The target is a tyrosine-type recombinase/integrase from Clostridium, possibly a single domain of it.

Target sequence: MKTRVINIEEYKAILTTIGSGFTFKVNGADRKFRPNQRVKLALMLEGNLGVRIGDTLNLTLNSFRNNGTNIVLDIVEEKTGKNRTFTAPKELYLVVKEYALDNKLSTDDKLFPITERAVQKQLKIVCNYLGLENISTHSFRKFYANEIFNNNGQNIELVRALLQHSTIAITQKYLGVSSKEIESAISNHVHIV

Starting minibinder: DVDEEIASMSADELWDSIIAVVMILVFFRQNGVGSPEQKRALLELLEKLNEAYDEKMEEEDAQ

Co-folded model of the target and the binder:
């Protein structure tokens, strides 16, 4: 099945429906999808942070650090062993803290003790109910990428970090330009005092 | 050969490349840089990376 990106309206509809619950029919019999704040929040984090669903499901409260100014999220990617650090929005962190309090989780407890397969299964039920096709957990990660693309804000530091990332090589080969040429274009817009 | 390199990349490498290309495109748009040819080439690369990523993720999900 070919996974597609979801737009902001679909993102909101899916998460609201997961959080509210609903009744649906299986072979003519009524079944209940109970309100599921766990799956709702896991998919919300994936769509806002762009990490693999498997790494999202491994998050704990200790994954988040307050460094005095910002909330920092530290992840060790399960499949690569890479360390990744993000600035997490304070509002998102507060939602996570409230969820953890509501579920009586300690700081070392997994926020989402559920399998990736189970998340995908529940997402399928919700999408069938909403009449949405070709959506999986990967659609939420793609939502993250799409929201970056639609961002009108300037983010020179992210581009500078990308030039140090191992994947810039494929971009250089495809364009026929060196990293120095890209770096020079970026440097013309940065003033160091 | 770009197509051959993409075929050999892991899902994680493909994802990182997708984000890199997206961020470069955003930088080009926001700062008024990059030729139309460069922007078109990046969009074509992004399409290839997304297709390869989708294939790798479908394979992972089937396992």
């Amino acid at each position: 099945m070919k996974t597609r990106v979801i737009n902001i309206e679909e993102y909101k509809a899916i998460l609201t429906t997961i959080g509210s619950g609903f009744t649906f029919k299986v072979n003519g019999a009524d079944r209940k999808f109970r309100p599921n704040q766990r799956v709702k929040l896991a998919l919300m984090l994936e769509g806002n942070l762009g990490v693999r669903i498997g790494d999202t499901l491994n998050l704990t409260l200790n994954s988040f650090r307050n460094n005095g100014t910002n909330i920092v999220l530290d992840i060790v990617e399960e499949k690569t062993g890479k360390n990744r650090t993000f600035t997490a929005p304070k509002e998102l962190y507060l939602v996570v803290k409230e969820y953890a309090l509501d579920n009586k989780l300690s700081t070392d407890d997994k926020l989402f003790p559920i399998t990736e397969r189970a998340v995908q299964k529940q997402l399928k039920i919700v999408c069938n109910y909403l009449g949405l096709e070709n959506i999986s957990t990967h659609s939420f990660r793609k939502f993250y990428a799409n929201e970056i693309f639609n961002n009108n804000g300037q983010n020179i530091e992210l581009v500078r970090a990308l030039l140090q990332h191992s994947t810039i090589a494929i971009t250089q080969k495809y364009l026929g330009v060196s990293s120095k040429e890209i770096e020079s274009a970026i440097s013309n817009h940065v003033h160091i005092v | 050969d770009v197509d051959e390199e993409i075929a050999s990349m892991s899902a994680d490498e493909l994802w990182d490349s997708i984000i890199a290309v997206v961020m470069i495109l955003v930088f080009f748009r926001q700062n008024g840089v990059g030729s139309p040819e460069q922007k078109r080439a990046l969009l074509e690369l992004l399409e290839k990376l997304n297709e390869a990523y989708d294939e790798k993720m479908e394979e992972e999900d089937a396992q």

All structures and effects described here are a model's predictions, unverified by measurement.

Consider I19F, in the binder's second helix, where the isoleucine rests against target Y144 and A145. Relative to the starting design, predicted affinity is sharply lowered. The model cannot place this mutant reliably on the target, perhaps because a broad, rigid ring does not fit the space.

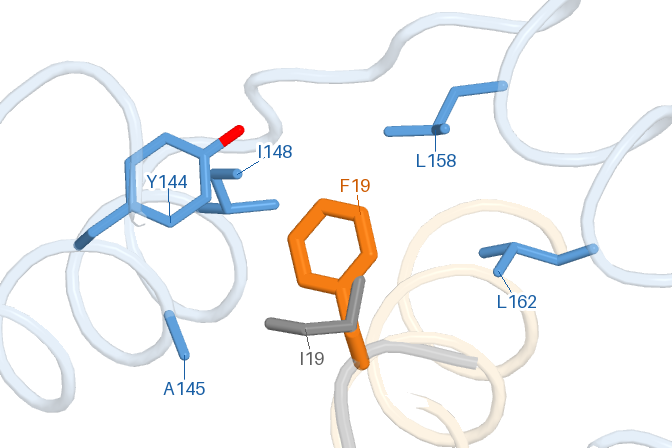
I19F beside target Y144, A145, I148, L158 and L162, with the old side chain gray, the new one orange and target residues blue. Only one of the repeated predictions is pictured each time, with dashes for its possible hydrogen bonds; the discussion ignores those that don't recur across predictions.

S17E replaces a serine in the same helix that only grazes target T167 and I170. By the model's reckoning, this mutant binds more strongly than the starting design, and it becomes the current lead. The glutamate meets target I168 and I170 and hydrogen-bonds to T171 and the backbone from A169 to T171. Its longer reach probably brings a good acceptor to groups that serine cannot engage.

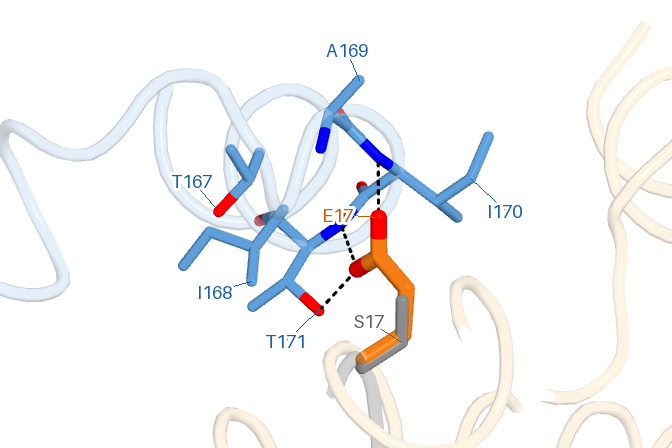
S17E with target residues T167 to T171.

I19M returns to the isoleucine lying against target Y144 and A145. With this mutation, the binder is predicted to grip the target better, and the mutant takes over as lead. Methionine keeps the same partners, so the contacts alone do not explain the gain. A flexible, unbranched chain may settle where isoleucine fits less well and phenylalanine fits poorly.

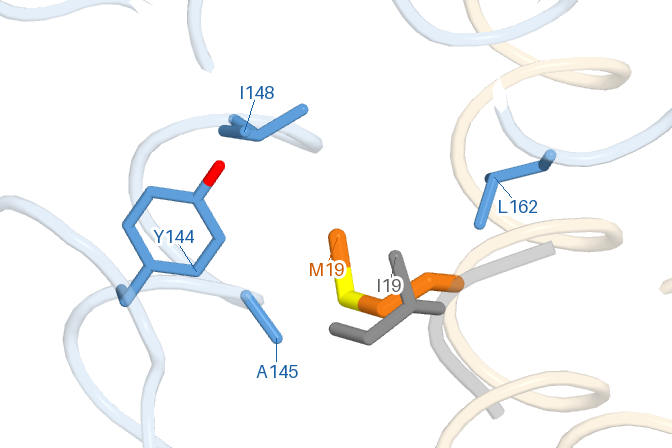
I19M with target Y144, A145, I148 and L162.

Consider M23A, which shortens a second-helix side chain touching target L158 and V159. Relative to the current lead, computed affinity is raised, and the mutation is kept. Alanine contacts target V159 and L162, and binder M19 now reaches L162 as well. Removing bulk plausibly lets the helix nestle into this hydrophobic surface.

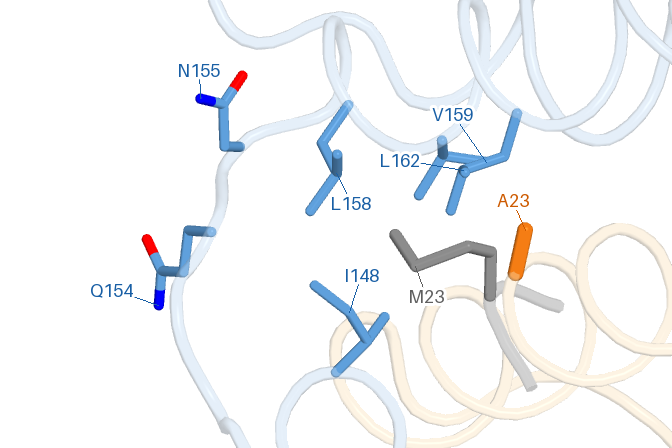
M23A with target I148, L158, V159 and L162.

W15F alters a second-helix tryptophan that leans on target R141. The model rates this mutant a weaker binder than the current lead. Phenylalanine touches target G50, R141, Y144 and A145, but binder Y53 loses its hydrogen bond to R141. The larger indole may hold that arginine in a better position, which a longer list of neighbors does not make up for.

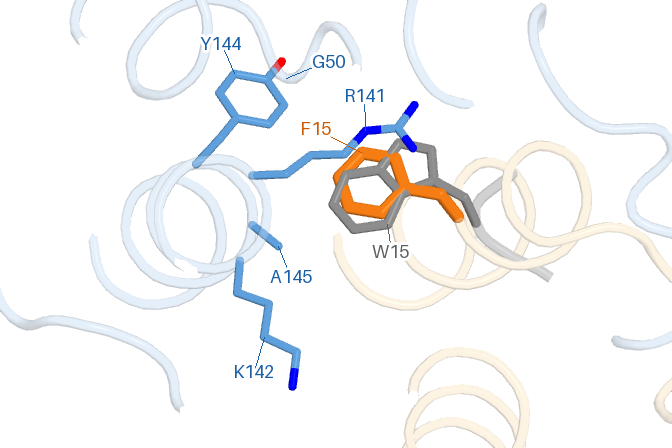
W15F with target G50, R141, K142, Y144 and A145.

With A20W, at a second-helix site that just brushes target L163, S166 and I168, the binder is expected to grip about as well as before, and the lead stands. Tryptophan lies against target L163, I168, T171 and I182 and hydrogen-bonds to the L163 backbone. These gains may be offset by losses nearby, including the contact of binder M19 with target L162.

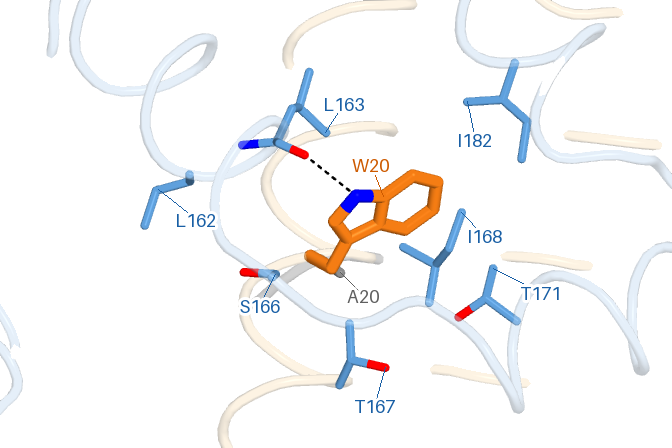
A20W with target L163, S166, I168, T171 and I182.

Consider E5Q, in the first helix, where the glutamate touches target I170 and forms a salt bridge with K173. Predicted affinity is neither raised nor lowered, so the mutation is set aside. Glutamine still touches I170 and hydrogen-bonds to K173, suggesting that a neutral polar partner serves this lysine about as well.

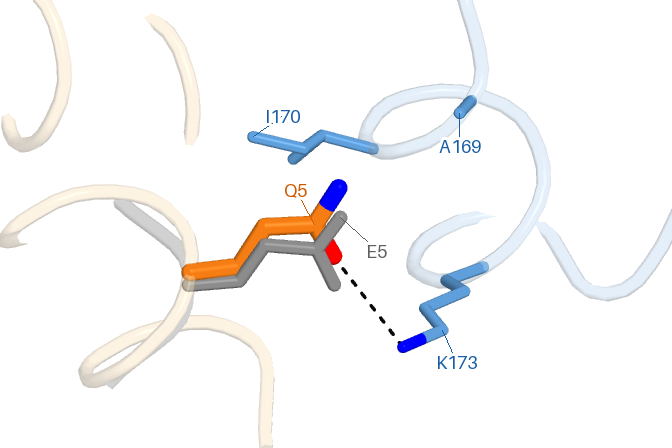
E5Q with target A169, I170 and K173.

M57I changes a third-helix methionine lying against target R52 and H138. By the model's reckoning, the mutant is about as good a binder as the current lead, which stays in place. Isoleucine keeps H138 but lets go of R52, so that contact seems to contribute little.

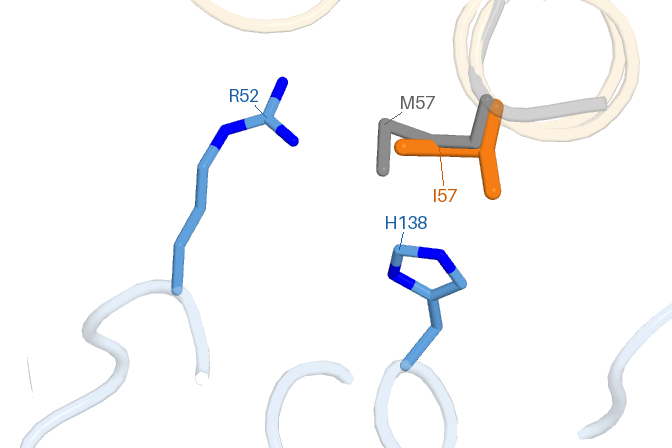
M57I with target R52 and H138.

The next residue along, binder E58, has only a glancing contact with target K2. With E58P, the modelled grip is far worse. Proline makes no lasting contact, and binder E60 loses its salt bridges to target R52 and K79. Lacking a backbone amide hydrogen, proline probably distorts the third helix and displaces that glutamate.

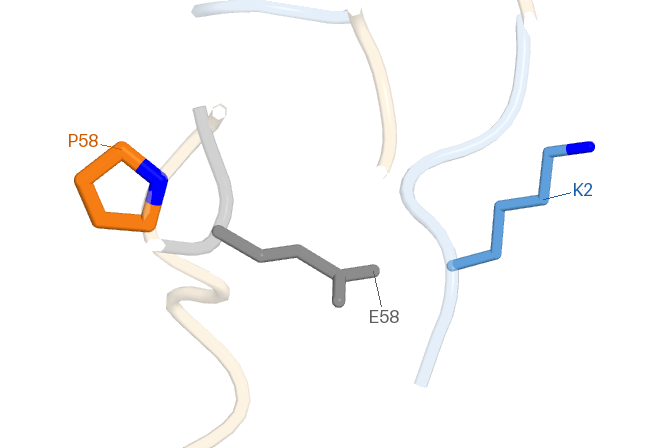
E58P with target K2.

Consider E44N, earlier in the third helix, where the lead's glutamate skims target Y174. Computed affinity is essentially unchanged, and the lead is retained. Asparagine is just as marginal a neighbor of Y174, so the charge here appears dispensable.

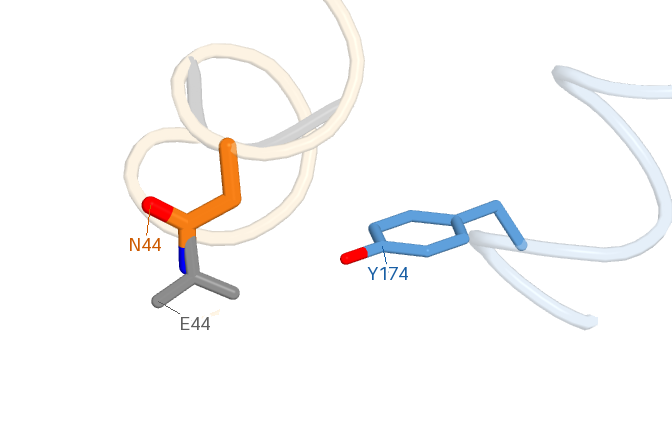
E44N with target Y174.

R29H replaces a second-helix arginine that hydrogen-bonds to target N152 and the backbone of F149. In the model, this mutant binds more weakly than the current lead. Histidine touches N152 but makes neither bond, probably because it lacks the reach and multiple donors of arginine.

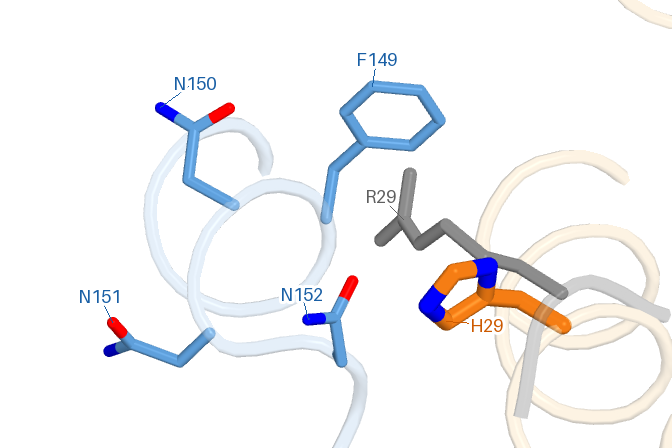
R29H with target residues F149 to N152.

E60K reverses the charge of the third-helix residue that forms salt bridges with target R52 and K79. The binder is now predicted to grip the target far worse. Lysine puts a positive charge beside both residues, likely turning attraction into repulsion. Hydrogen bonds from binder Y53 to target R141 and from binder D61 to target H138 also disappear.

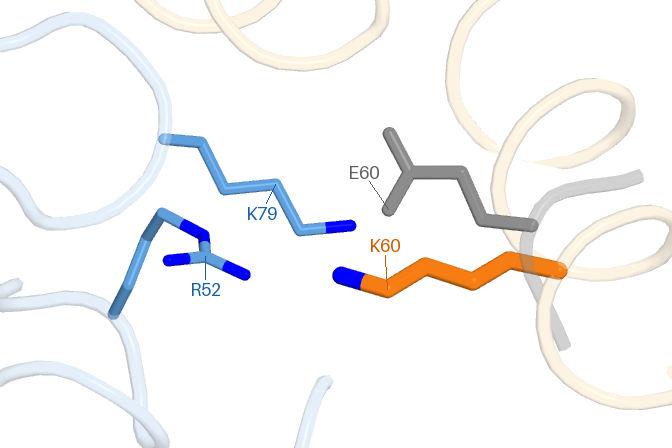
E60K with target R52 and K79.

Consider V22P, midway along the second helix, where valine sits against target I148 and F149. Relative to the current lead, expected affinity is greatly lowered. No dependable bound arrangement emerges, and the likely cause is that proline disrupts the helix carrying much of the interface.

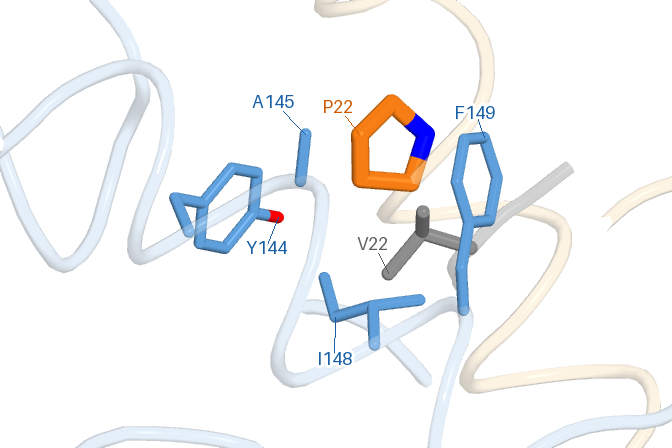
V22P with target Y144, A145, I148 and F149.

E44V revisits the binder glutamate at the fringe of target Y174. The model judges this mutant on a par with the current lead, which it does not replace. Valine, like asparagine, scarcely meets the ring, suggesting that this position is indifferent to polarity.

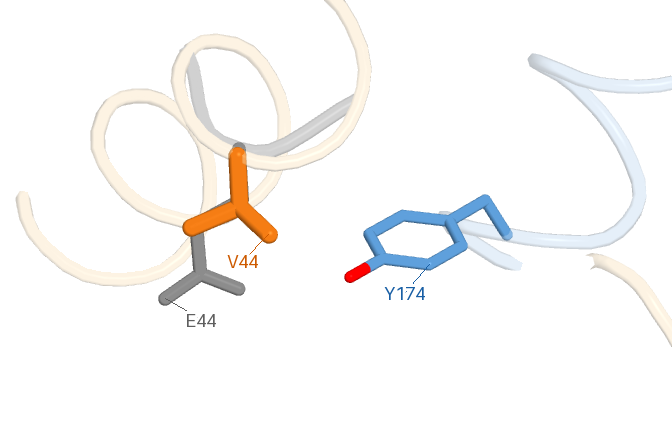
E44V with target Y174.

Binder Y53, in the third helix, hydrogen-bonds to target R141. With Y53R, the predicted grip is much worse. The new arginine sits close to target K142, and binder E60 loses its salt bridge to target R52. Repulsion from this basic patch probably compounds the loss of the tyrosine's bond.

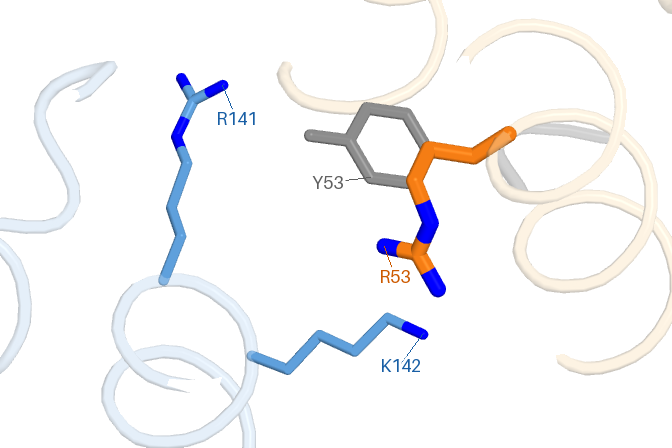
Y53R with target R141 and K142.

Consider E58Q, again at the binder glutamate that lightly touches target K2. Computed affinity stays level with the current lead, and the mutation is not adopted. Glutamine only brushes target M1, K2 and T3. This supports the inference that proline's cost here comes from the backbone rather than the lost charge.

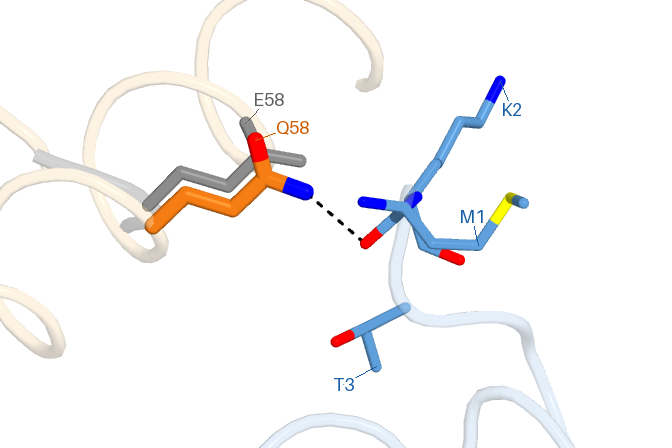
E58Q with target M1, K2 and T3.

The best design carries S17E, I19M and M23A. It is predicted to bind far better than the starting design, with a confidently modelled interface.

Final sequence: DVDEEIASMSADELWDEIMAVVAILVFFRQNGVGSPEQKRALLELLEKLNEAYDEKMEEEDAQ

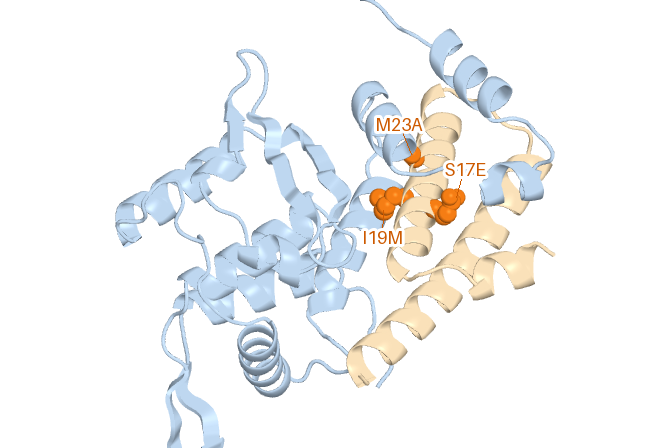
The final complex, with the target pale blue, the binder pale orange and the side chains that differ from the start as orange spheres.

The predictions favor an unbroken second helix whose hydrophobic side chains are sized to the target surface formed by Y144, A145, I148, F149, V159 and L162. On the binder, that means flexible methionine at 19 and small alanine at 23, with V22 between them. Around this core they favor binder E17 for hydrogen bonds to the target stretch beginning at T167, R29 for target N152 and the F149 backbone, and W15 and Y53 against target R141.

The target's basic patch calls for acidic partners, above all binder E60 for R52 and K79. Binder D12, D16 and D54 also form salt bridges, though their importance is untested. Binder positions 5, 20, 44 and 57 tolerate the substitutions tried, as does 58 with glutamine, without predicted gain. The model disfavors phenylalanine at 15 or 19, histidine at 29, positive charge at 53 or 60, and proline within the contacting helices, even at a position that hardly meets the target.